Interviewer: How does a small helical protein cover a surface where oily side chains sit among asparagines and charged groups, without burying polar atoms that then lack partners?

Designer: That is the problem posed by this mostly helical site on kinesin light chain from Rotaria magnacalcarata. All the structures and outcomes here are computed predictions, untested by experiment.

Interviewer: The target sequence is: MGQYSKALFSYEKALKIMQIAHPPNHPDFTNLYENIACMYIHRGEYQEALALFERSLEIRKIALPQNHLDLATSYNNTGFLYDNIGDYLKALSVYEQSLGIRKIALPLNHLQLAHSYNNTGDVYSSMGEYAKALSSYE

The starting minibinder, of 77 residues, is: PTPAFRRRLARLEALLARLEELRREYRAAPPGDKAGKRRALEEGFRELYEFLGADNRGRMEDLRAEARRERRRGRRR

Here is the predicted structure of the unmutated complex.
């Protein structure tokens, strides 16, 4: 049995056990959903992965305050996936949402702000927009 | 898959096996013992949740690093 298929079987077991303790929209499920999604990425099943990252994001949007830094992280994870599937406009959109949260919650020179600009640059690089990518990295 | 992936999967399987044992023990426990068995089961869930958070962070870091390497190779072509 392939190691990614074995991992999915074990994550499905974890899901069933956790559902005994919690409803499926409980925040503790978000990391499980994203781990499952990563296994789908390794198998080339990007739409399945996207659905799980989006579910994780929606759970966090309900559970966390609007400007919480963990929510900014969730937007970044979703943007990474949109970039990998070629939906560059959606990737830019969710990266802008992440940056907006970080600008409110962090000092102007914080390292996470630099990461946000790098993420935007990565998307422009994927689009072949190298001048814009370079400008974002600066 | 990497050696790190195999270690993380083995750890997950061990945590799940322990949780199943703890659940069986809780269900079988007499009423006077259930509080202790419940606490052990709750600790087992806490350990699983901590593992899943750490495992997720490692996977996301690996995926981002690989994407950056692929972009560097593409630019050099």
């Amino acid at each position: 049995m392939g190691q990614y298929s074995k991992a999915l079987f074990s994550y499905e077991k974890a899901l069933k056990i956790m559902q005994i303790a919690h409803p499926p929209n409980h925040p503790d499920f978000t990391n499980l959903y994203e781990n499952i999604a990563c296994m789908y990425i390794h198998r080339g099943e990007y739409q399945e992965a996207l659905a799980l990252f989006e579910r994780s994001l929606e759970i966090r949007k309900i559970a966390l305050p609007q400007n919480h830094l963990d929510l900014a992280t969730s937007y970044n994870n979703t943007g990474f996936l949109y970039d990998n599937i070629g939906d560059y406009l959606k990737a830019l959109s969710v990266y802008e949402q992440s940056l907006g949260i970080r600008k409110i919650a962090l000092p102007l020179n914080h390292l996470q702000l630099a990461h946000s600009y790098n993420n935007t640059g990565d998307v422009y690089s994927s689009m072949g927009e190298y001048a814009k990518a370079l400008s974002s990295y600066e | 898959p990497t050696p790190a992936f195999r270690r993380r999967l083995a750890r997950l399987e061990a945590l799940l096996a322990r949780l199943e044992e703890l659940r069986r023990e809780y269900r079988a426990a007499p009423p006077g013992d259930k509080a202790g068995k419940r606490r052990a089961l709750e600790e087992g869930f806490r350990e699983l949740y901590e593992f899943l958070g750490a495992d997720n962070r490692g996977r996301m870091e690996d995926l981002r690093a690989e994407a950056r390497r692929e972009r560097r190779r593409g630019r050099r072509r």

Each variant is compared with the template, the best design so far. I can only afford variants that improve binding. Does L48V with N56F qualify?

Designer: It doesn't; predicted binding falls sharply. The shorter V48 hardly reaches target M18. F56 gains nonpolar contacts but gives up side-chain hydrogen bonds to target N31 and E34. Either replacement could be responsible.

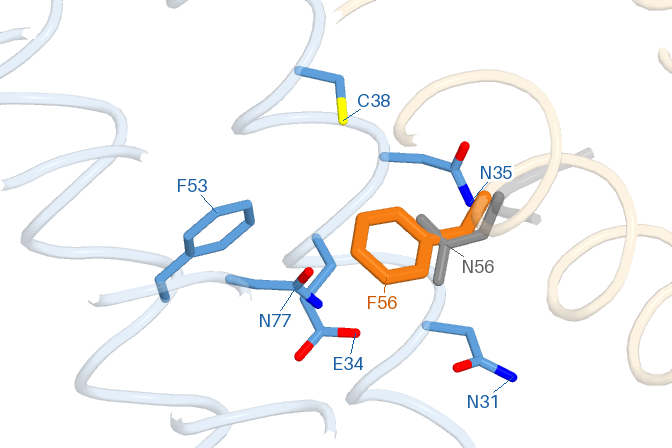
N56F among target N31, E34, N35, C38, F53 and N77, with the old side chain gray, the new one orange and target residues blue. These views use one predicted model apiece and draw its polar contacts as dashes; only those that persist from model to model count as bonds in the text.

Interviewer: Your verdict on G53A with R59V: a help, a hindrance or neither?

Designer: A predicted help, and this becomes the template. A53, like the glycine, only grazes target N31. V59 loses arginine's hydrogen bond to target Y11 but rests against N35, C38 and M39, while binder D55 and N56 gain hydrogen bonds to that N35. A smaller residue at 59 may let its neighbours settle, though alanine could also steady the helix.

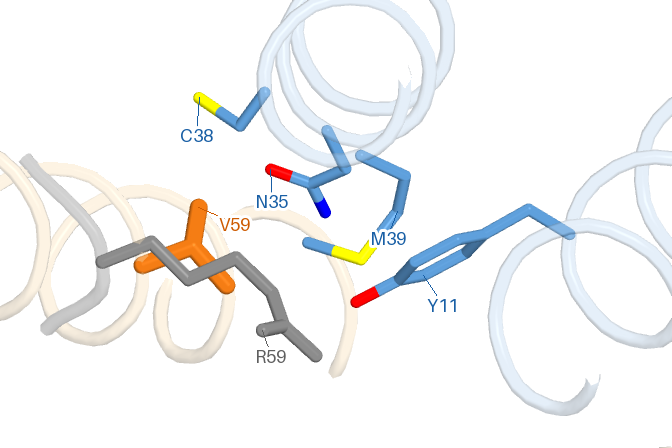
R59V beside target Y11, N35, C38 and M39.

Interviewer: Can L9I with E13S be regarded as beneficial?

Designer: No, it is predicted to be inconsequential, so the template stays. I9 keeps target A7 and exchanges K6 for Y11, while serine preserves glutamate's hydrogen bond to target S10.

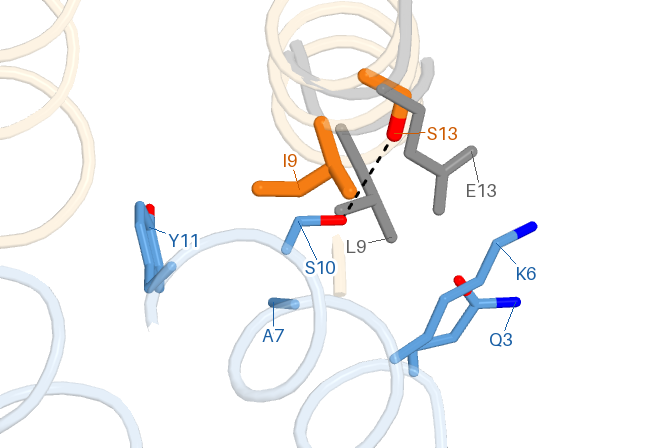
L9I and E13S near target K6, A7, S10 and Y11.

Interviewer: Does L9V with M60E make the binder stick better?

Designer: No, modelled binding is much worse. V9 loses target K6. Binder M60 lies against target C38, F53 and N77, whereas glutamate makes only glancing contacts. A charge probably suits that partly oily patch poorly.

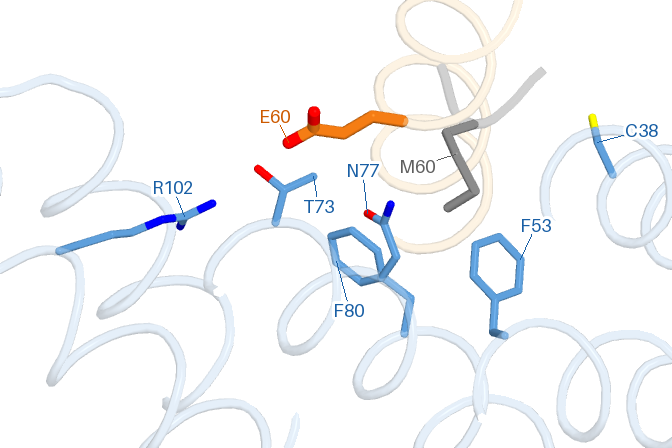
M60E with target C38, F53, T73, N77, F80 and R102.

Interviewer: What would you expect L9E with M60T to do to binding strength?

Designer: Probably weaken it, according to the prediction. E9 retains leucine's contacts with target K6 and A7 and adds a hydrogen bond to the A7 backbone. T60 loses target F53 and scarcely meets C38 and N77, suggesting it is too short.

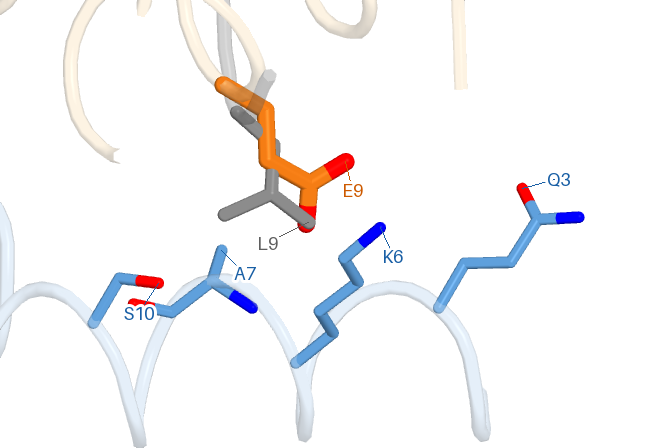
L9E beside target Q3, K6, A7 and S10.

Interviewer: Does T2S with F45A earn a place in my budget?

Designer: It doesn't; computed binding drops steeply. Neither residue at binder position 2 holds a lasting contact. F45 covers target I17 and A21, and alanine loses both, so the missing ring is the likelier cause.

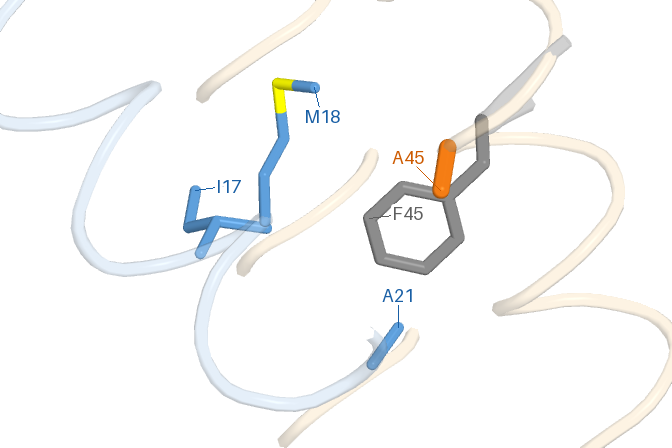
F45A opposite target I17, M18 and A21.

Interviewer: Is F45A with N56F a help, a hindrance or neither?

Designer: A major hindrance, as modelled. Position 45 again lets go of target I17 and A21. F56 reaches target C38, F53 and N77 but sacrifices the hydrogen bonds to E34 and N35. The added packing evidently cannot cover the losses.

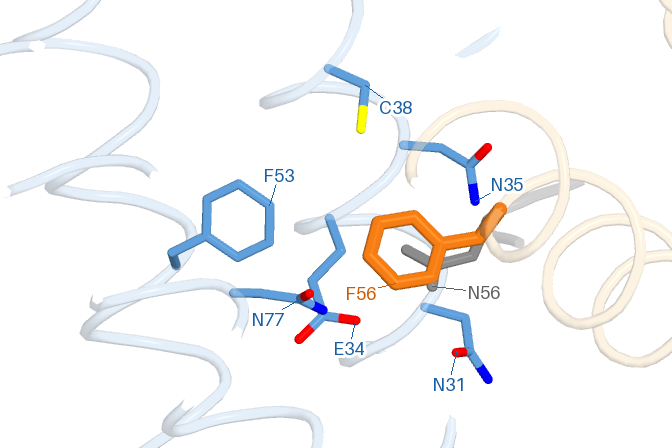
N56F surrounded by target N31, E34, N35, C38, F53 and N77.

Interviewer: Is Y49W with N56E beneficial for engaging the target?

Designer: No, it is predicted to be highly detrimental. W49 keeps target M18 and D28 but loses H22. E56 forms a salt bridge with target R60, yet abandons the hydrogen bonds to N35 and sits near E34, where like charges probably repel.

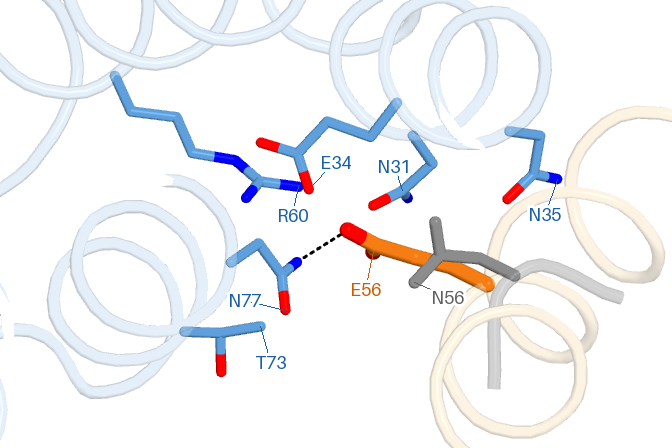
N56E with target N31, E34, N35, R60 and N77.

Interviewer: Does L16W with E66Q improve the binder's grip?

Designer: No, predicted binding is far worse. L16 fits against target S10, K13 and A14, while tryptophan retains only K13, perhaps being too bulky for that spot. Q66 turns a faint contact with target H42 into a hydrogen bond without rescuing the pair.

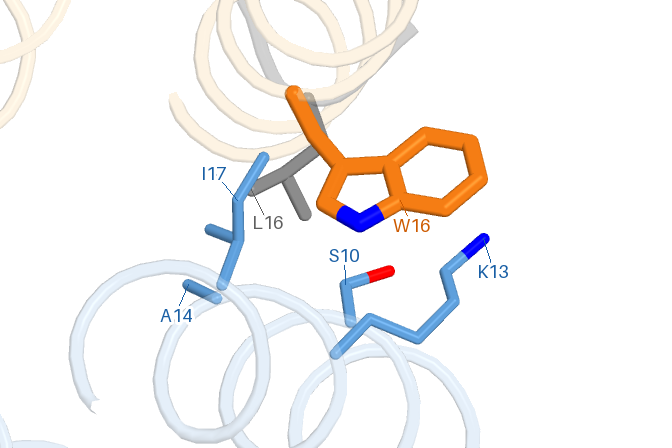
L16W beside target S10, K13, A14 and I17.

Interviewer: What should P1F with Y49V do to binding, if anything?

Designer: It is expected to weaken it. F1 meets target Q3 and Y4 just as proline does. V49 keeps target D28 but loses M18 and H22, so the reduced reach there is a plausible cause, although binder F5 also loses contacts.

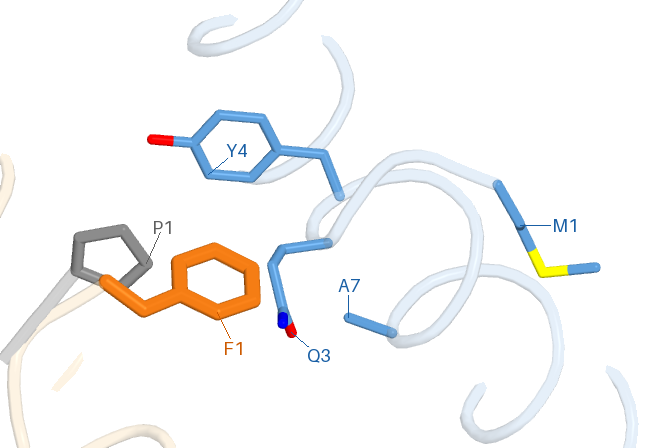
P1F near target M1, Q3, Y4 and A7.

Interviewer: Does R6K with A67V qualify as an improvement?

Designer: It doesn't; predicted binding is essentially flat, and the template is unchanged. Lysine takes over arginine's contact with target Q3, and valine sits on target F80 as alanine does.

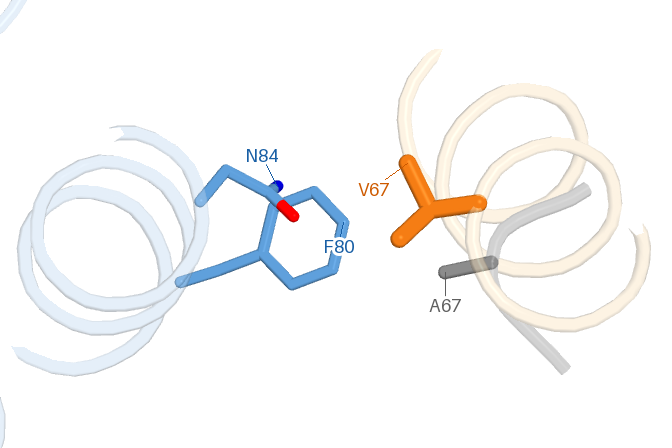
A67V beside target F80 and N84.

Interviewer: What is your verdict on L9P with M60L?

Designer: A large predicted hindrance. P9 loses target K6 and only brushes A7, and proline may distort the helix here. L60 keeps target F53 and N77 but loses C38. The two effects cannot be separated.

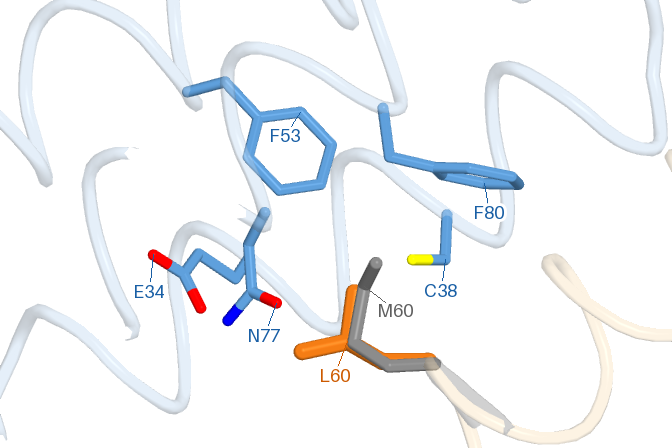
M60L among target E34, C38, F53, N77 and F80.

Interviewer: Can L16Q with F45M be called beneficial?

Designer: No, it is strongly detrimental in the prediction. Q16 hydrogen-bonds to the backbone of target S10 but leaves A14. M45 keeps target I17 and trades A21 for M18. Both target alanines lose a hydrophobic partner, which may explain the drop.

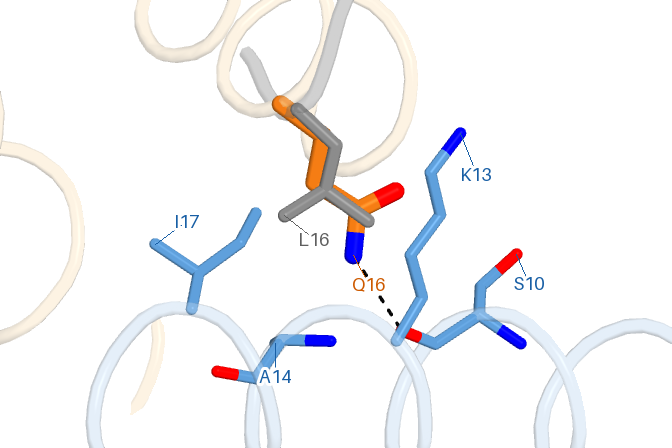
L16Q near target S10, K13, A14 and I17.

Interviewer: Does F45W with M60F make it stick better?

Designer: No, computed binding gets worse. Both keep their predecessors' partners, with W45 adding target M18 and F60 adding target E34. The contacts don't explain the decline.

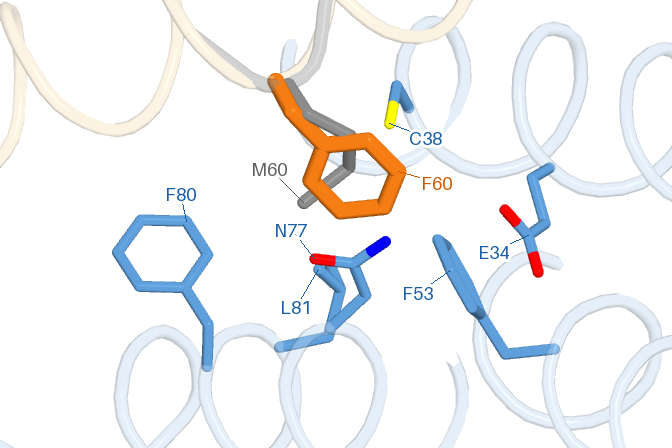
M60F with target E34, C38, F53, N77, F80 and L81.

Interviewer: What would you expect from R23H with V59N?

Designer: Stronger predicted binding, and this becomes the template. H23 keeps arginine's contact with target I20. N59 gives up valine's contact with target M39, stays against C38, and hydrogen-bonds to Y11 and N35. A compact amide plausibly satisfies those polar groups, though the histidine may contribute too.

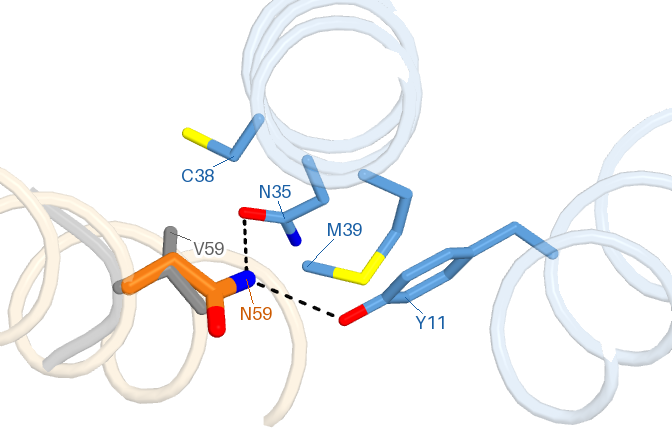
V59N beside target Y11, N35, C38 and M39.

Interviewer: Is L12I with L16P worth my budget?

Designer: It isn't; predicted binding stays about level. I12 retains target S10 and Y11. P16 keeps target K13 and A14 while losing S10 and I17. Proline usually disturbs a helix, so this tolerance is surprising, though it does preserve the A14 contact that tryptophan and glutamine lose.

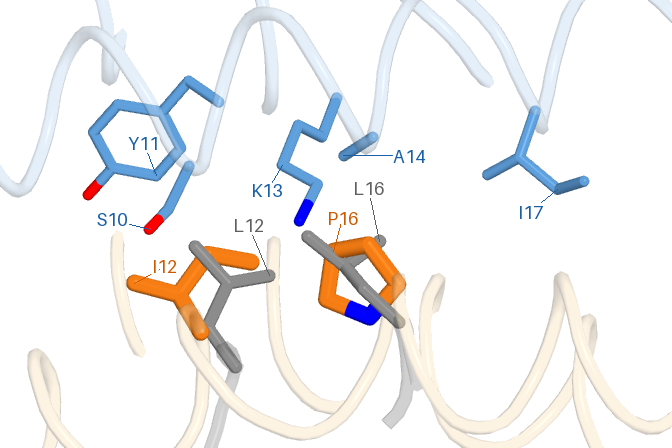
L16P and L12I opposite target S10, Y11, K13, A14 and I17.

Interviewer: Which design is best overall?

Designer: The one carrying R23H, G53A and R59N, the last reached by way of valine. It is predicted to bind far better than the start, with a confidently modelled interface.

Its sequence is: PTPAFRRRLARLEALLARLEELHREYRAAPPGDKAGKRRALEEGFRELYEFLAADNRGNMEDLRAEARRERRRGRRR

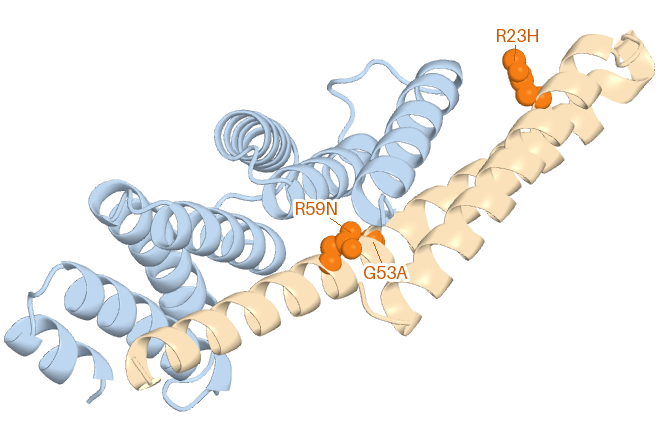
The final complex, with the target pale blue, the binder pale orange and side chains that differ from the start as orange spheres.

Interviewer: So what does this target want from a binder?

Designer: The predictions favor a polar centre flanked by fitted hydrophobic side chains. In the centre, binder D55, N56 and N59 form hydrogen bonds among target Y11, E34 and N35. On one side, binder L16, F45, L48, Y49 and L52 cover the target stretch from A14 to A21. On the other, binder M60 and L63 cover target C38, F53 and F80.

Because the replacements come in pairs, lessons about single positions are inferences. The predictions favor asparagine at binder positions 56 and 59, phenylalanine at 45, tyrosine at 49, flexible methionine at 60, and a modest nonpolar residue at 16. Conservative changes at 6, 9, 12 and 67 can be tolerated. They argue against a ring or a negative charge at 56, shortening 45, 49 or 60, and assuming that a bigger side chain with more contacts will do better.